Q: The target is an Fe-S metabolism associated domain-containing protein from the Bacteroidota/Chlorobiota group.

Target sequence: MTDRLREIIDEFQSAPDEFRVEMLLERARQFPPLPEKYRALREKGLGRVHECMAEVYFFPEVKDGAVRIHSDIPGEAPTQRALVGILMEAYDGASPEAVAQIPPDLLRQLGIAPLLGVQRQQGFSGIVSRLQHSIAEASS

Starting minibinder: PREGETPEERLERLQKLIAKNSAAKAKSEYPIRRAEEAGDTELAEKLERPARRERLEYAKQAMEFA

Predicted complex (target, then binder):
Amino acid sequence: MTDRLREIIDEFQSAPDEFRVEMLLERARQFPPLPEKYRALREKGLGRVHECMAEVYFFPEVKDGAVRIHSDIPGEAPTQRALVGILMEAYDGASPEAVAQIPPDLLRQLGIAPLLGVQRQQGFSGIVSRLQHSIAEASS
Amino acid sequence: PREGETPEERLERLQKLIAKNSAAKAKSEYPIRRAEEAGDTELAEKLERPARRERLEYAKQAMEFA
């Protein structure tokens, strides 16, 4: 995992369990806007993650050997905004090799798996799988 | 989850929960800090317990949106 992901995990693990839902909410509030260059693709329905019930659009890319991650997620889907926001923060500028090594138990390491239903956990796993697949293809 | 609610109405309801969480945090902040600065740990705990419960309940409800 990246150094930034380790810092985020440490932040969550250091907080009392009862505050983790509020930590997720704050990250959902800070979710960055979709850059203009992806709006035309989003309007055409490209980048849609069908595994998610929420209308998640996901635009991973590799530029000069560095991963870039952009996403559009409805404001009424704060859980997905929080989780994808963590990925974007942790892997912005990372190597494709680092993305391949995203922990499969990330939600457990964050201590938030009990806060999520099975459907939300599966949706996030689908996003991670798409990220890993897209970056592997773009870097080959 | 509410039947017939538009996406805009869902967002407004979520924003109200976020505002209630923020308001609960702000309402208790100064009295708790003053009690702690005075060394009155019993009063600080008595103030903090219900304030924490309230604000975290709003945060839980907000995060149920998806």

A: Every structure and binding outcome here is predicted, not measured.

Q: What do the binder replacements A62→R and A66→G do?

A: Their predicted effect is negative. Binder A62 rests against target L25, while A66 only grazes the target. The mutant cannot be placed reliably. Arginine may suit that leucine poorly, though glycine could also loosen the tail.

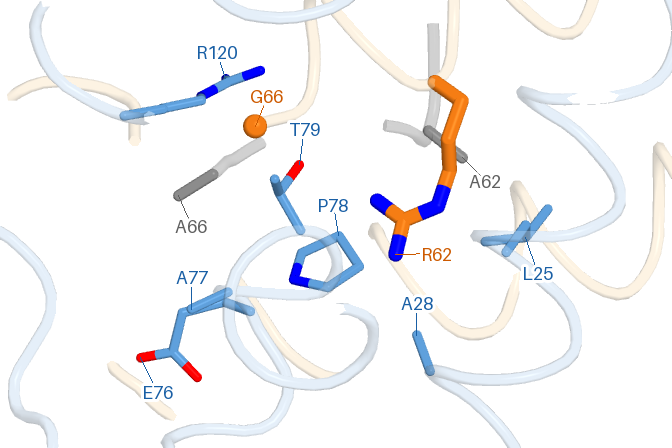
A62→R and A66→G overlaid on the incumbent's pose near target L25 and P78, with old side chains gray, new ones orange and target residues blue. Each close-up shows one of several predicted models, with close polar atoms joined by dashes; the text follows the consensus of the predictions, so the two can differ.

Q: And L11→K with A66→Y?

A: The effect is predicted to be negative. Binder L11 lies against target G75, and the mutant's position is uncertain. Either the new charge or the bulkier tail could be responsible.

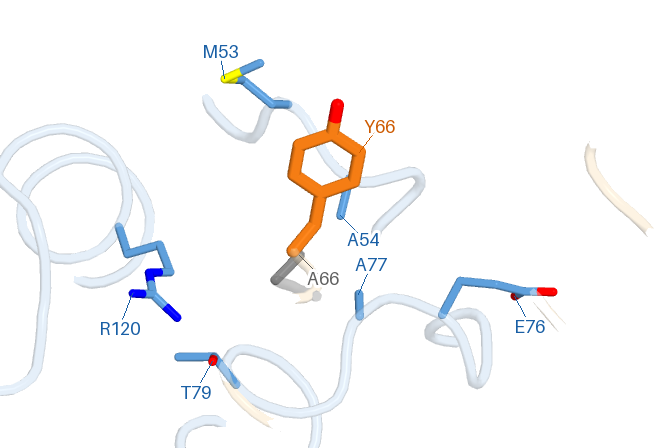
A66→Y near target E76, T79 and R120.

Q: How does L56→R fare?

A: It comes out negative, without a dependable pose. Binder L56 nestles against target E18, F19 and E22, so nonpolar packing seems more useful here than a charge complementing the glutamates.

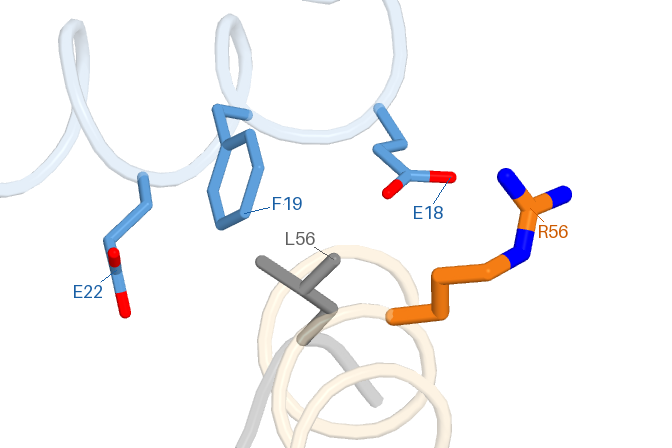
L56→R overlaid on the incumbent's pose beside target E18, F19 and E22.

Q: What about K25→N with E64→Q?

A: The predicted effect is neutral, so the incumbent stays. Binder position 25 loses its packing on target E22, and position 64's backbone hydrogen bond to target R120 fades to a glancing contact. Neither interaction appears essential.

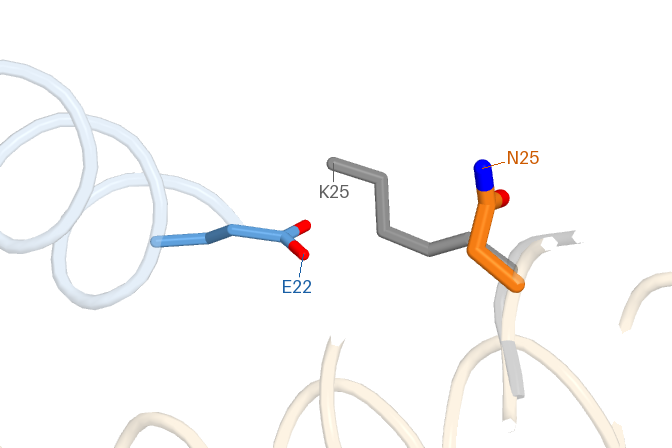
K25→N beside target E22.

Q: What happens with F65→N?

A: The prediction is negative. F65, in the binder's tail, leans on target P78, and the mutant finds no convincing placement. A small polar amide probably cannot reproduce that ring-against-ring packing.

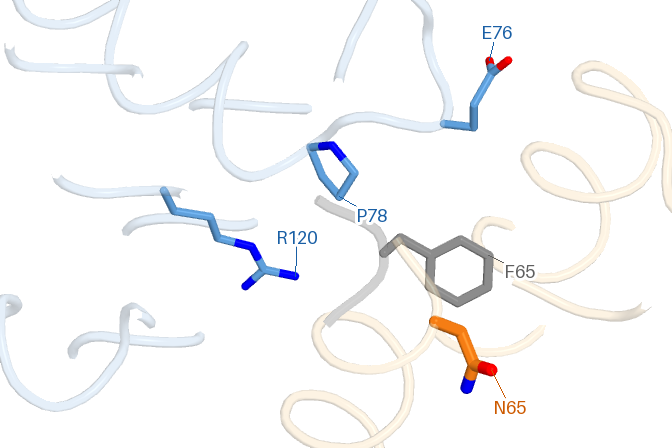
F65→N overlaid on the incumbent's pose near target E76, P78 and R120.

Q: And R55→K with K60→R?

A: Together they have a negative predicted effect. Binder R55 forms a salt bridge with target E22, and K60 touches target V21. The pose becomes uncertain although both charges remain, suggesting that shape matters at one or both sites.

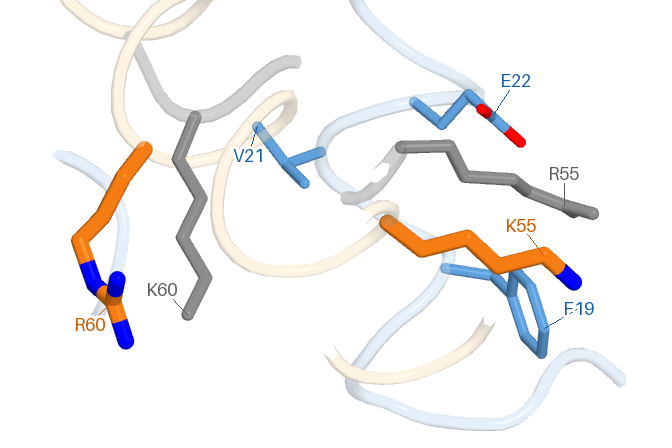
R55→K and K60→R overlaid on the incumbent's pose near target V21 and E22.

Q: What does A62→I do?

A: Its predicted effect is neutral, and it is not kept. Isoleucine retains target L25 and reaches V21. Elsewhere, binder R10 gains packing on target E76, while binder N21 loses its hydrogen bond to target E22. Such gains and losses may cancel.

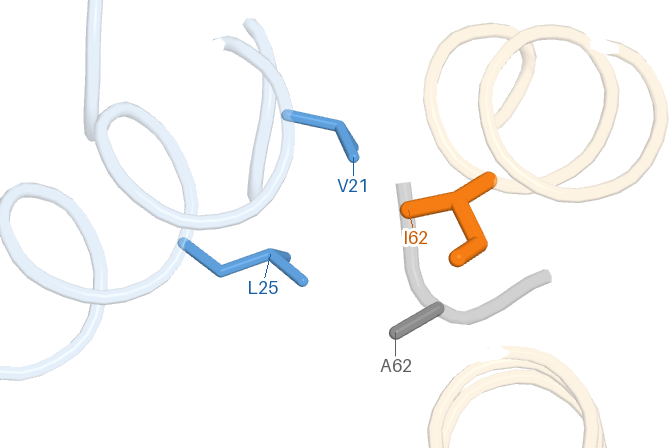
A62→I beside target V21 and L25.

Q: How about L14→I with A59→Y?

A: This pair is predicted to be negative, with no trustworthy pose. Binder L14 contacts target E76 and P78, and A59 sits against target E22. Tyrosine may crowd that spot, but isoleucine's different branching could also contribute.

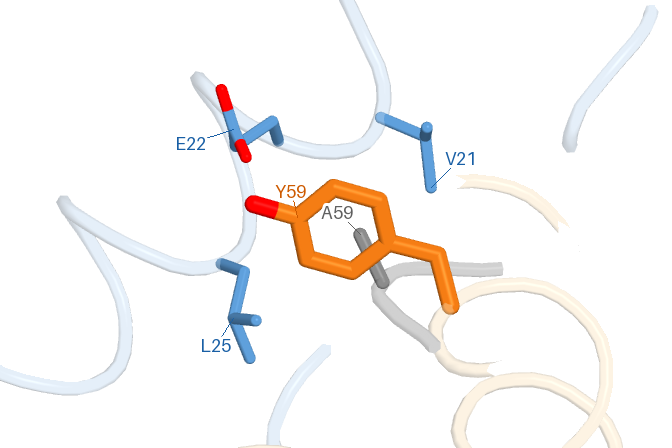
A59→Y overlaid on the incumbent's pose near target V21, E22 and L25.

Q: And R52→K?

A: The prediction is neutral, leaving the incumbent in place. Lysine preserves the salt bridge to target E18 and the packing on target F19, so either long, basic side chain seems adequate.

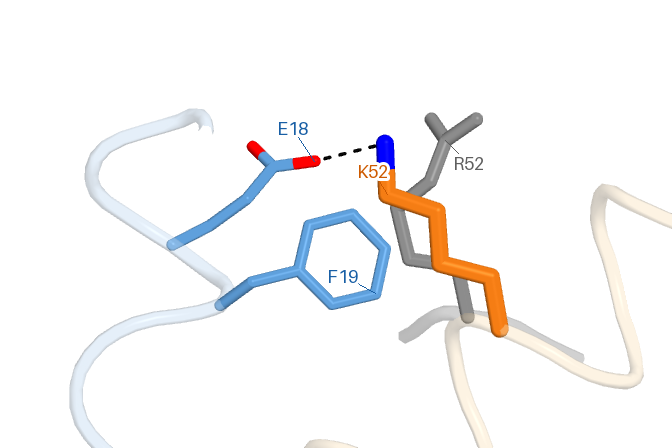
R52→K beside target E18 and F19.

Q: What comes of E64→R with F65→I?

A: A negative predicted effect, and no settled placement. Binder E64 has a backbone hydrogen bond with target R120, which an arginine might repel. Isoleucine might also cover target P78 less well than phenylalanine does.

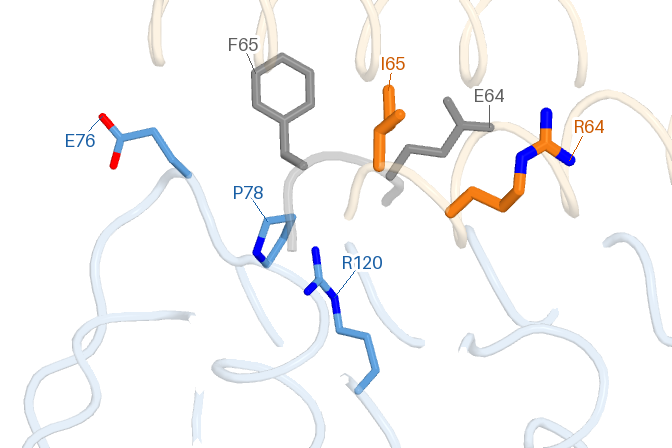
E64→R and F65→I near target P78 and R120.

Q: What about R55→F?

A: The computed effect is negative, and the pose is unclear. Phenylalanine cannot form the salt bridge to target E22. Since the mutant with lysine here also falls behind, arginine itself may be preferred, though that mutant carries a second replacement.

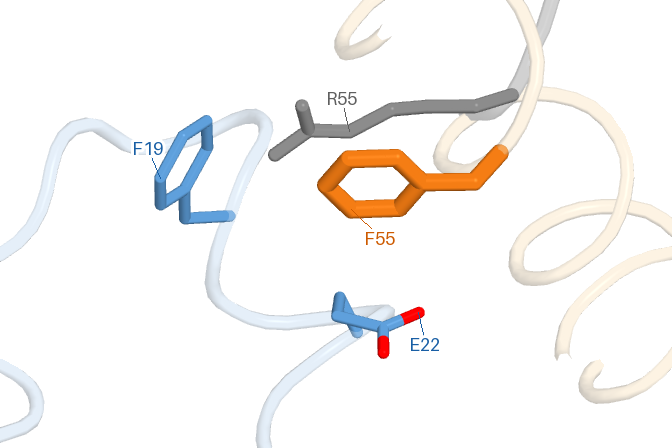
R55→F beside target F19 and E22.

Q: And L11→K with M63→D?

A: These are predicted to have a negative effect, leaving no reliable pose. Binder M63 sits among target V21, L24, L25, P78 and T79, a largely nonpolar pocket where burying aspartate should be costly. Losing leucine beside target G75 may matter too.

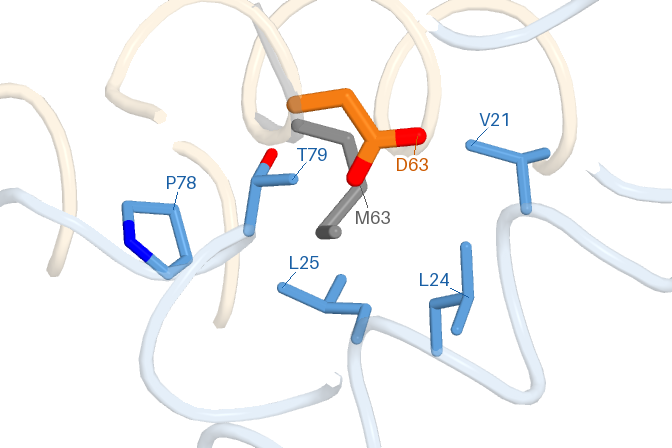
M63→D overlaid on the incumbent's pose among target V21, L24, L25, P78 and T79.

Q: How does N21→Y fare?

A: The predicted effect is strongly positive, and this mutant becomes the incumbent. Binder N21 hydrogen bonds to target E22. Tyrosine keeps a bond there, adds one to target E26, and packs against target E22 and L25. Its ring plausibly covers surface that asparagine cannot, while remaining able to bond with the acids. In the binder's tail, F65 gains a backbone hydrogen bond to target T79 as E64 loses its own to target R120.

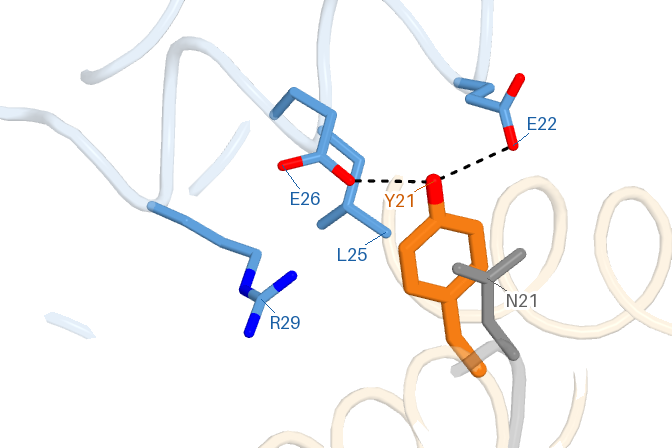
N21→Y near target E22, L25, E26 and R29.

Q: What do L11→R and L56→W do on that background?

A: Their predicted effect is negative. Binder L11 now touches target G75 and E76; arginine gives up G75 but forms a salt bridge with E76. Tryptophan at 56 keeps target E18 while losing F19 and E22. The lost packing may outweigh the new charge pair.

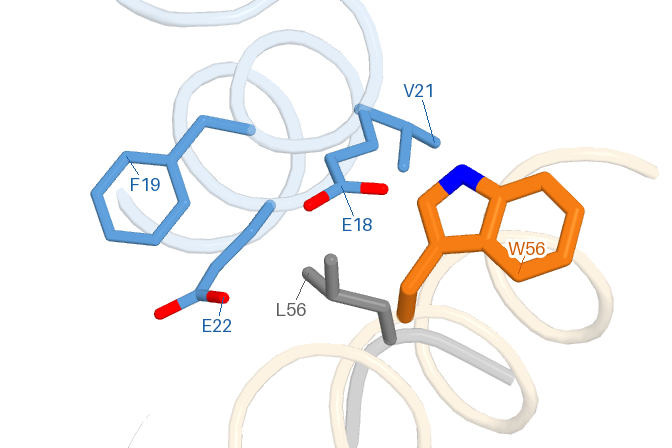
L56→W near target E18, F19, V21 and E22.

Q: And I18→E with S22→D?

A: The prediction is positive, and both join Y21 in the incumbent. Binder position 22 exchanges a hydrogen bond with target R29 for a salt bridge. Binder position 18 releases target L25 but still lies against R29. Two acids beside this arginine plausibly complement its charge, though neither can be credited alone. Among other shifts, binder P7 and R10 gain packing on target E76, and binder F65 leaves target P78 and T79.

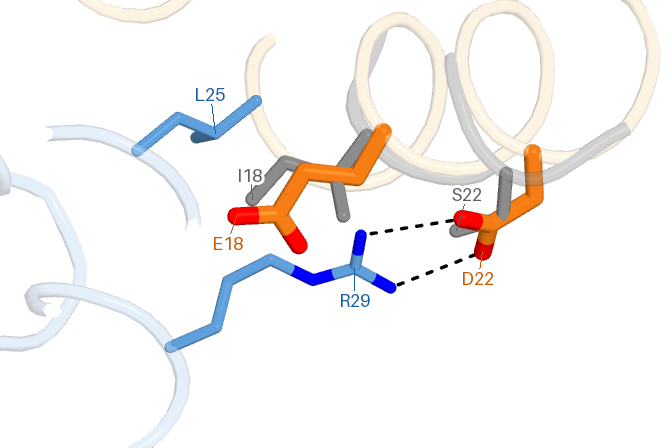
I18→E and S22→D beside target L25 and R29.

Q: What about the binder's E18→L with M63→Q?

A: This has a strongly negative predicted effect. Leucine trades target R29 for L25. Glutamine keeps target V21 and the backbone hydrogen bonds to T79 and R120, and bonds to the backbone of target L115, but stops packing on L24, L25, P78 and T79. A salt bridge between binder E64 and target R120 also disappears. Poorer filling of the pocket is a likely cause, although the two replacements are not separated.

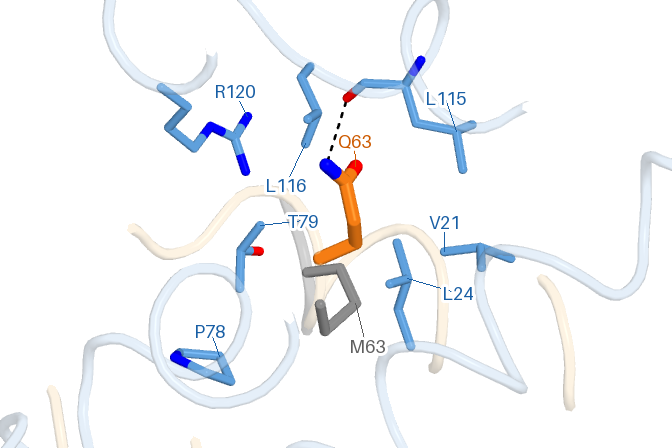
M63→Q near target V21, L24, T79, L115 and R120.

Q: And the binder's E18→K with D22→S?

A: The computed effect is strongly negative, with no credible placement. Both acids contact target R29 in the incumbent. Serine cannot supply the salt bridge, and lysine may repel the arginine.

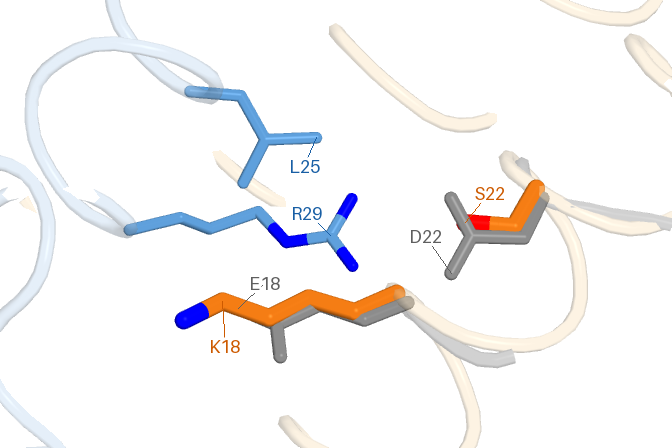
E18→K and D22→S overlaid on the incumbent's pose near target L25 and R29.

Q: Which design is best overall?

A: The one carrying I18→E, N21→Y and S22→D. It ranks far above the start in the predictions, with a confidently modelled interface.

Its sequence: PREGETPEERLERLQKLEAKYDAAKAKSEYPIRRAEEAGDTELAEKLERPARRERLEYAKQAMEFA

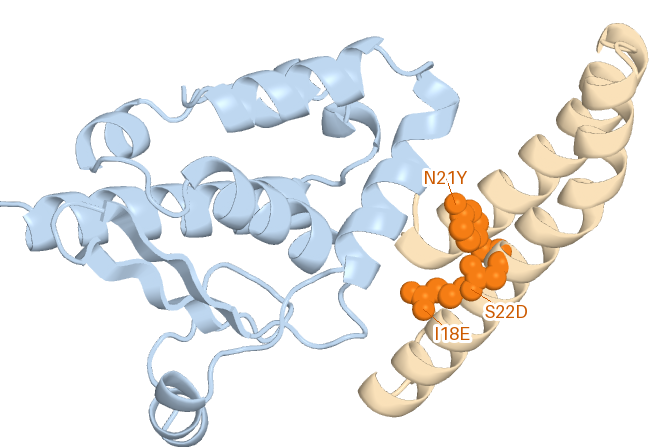
The whole complex, with the target pale blue, the binder pale orange and the side chains from I18→E, N21→Y and S22→D as orange spheres.

Q: What does this target want from a binder?

A: On the binder's first helix, the predictions most clearly favor tyrosine at 21, reaching target E22, L25 and E26. They also favor acids at 18 and 22 beside target R29, and the best design retains leucines at 11 and 14 against target G75, E76 and P78.

On the second helix, they favor arginine or lysine at 52 for target E18, arginine at 55 for target E22, leucine at 56 against target F19, and probably methionine at 63 in the nonpolar pocket. In the tail they favor phenylalanine at 65, which ends up against target V21, L24, L115 and L116.

They disfavor phenylalanine at binder position 55, arginine at 56 and asparagine at 65. Paired replacements also argue, less certainly, against basic residues at 11 or 18, large rings at 56 or 59, arginine at 62, and polar side chains at 63.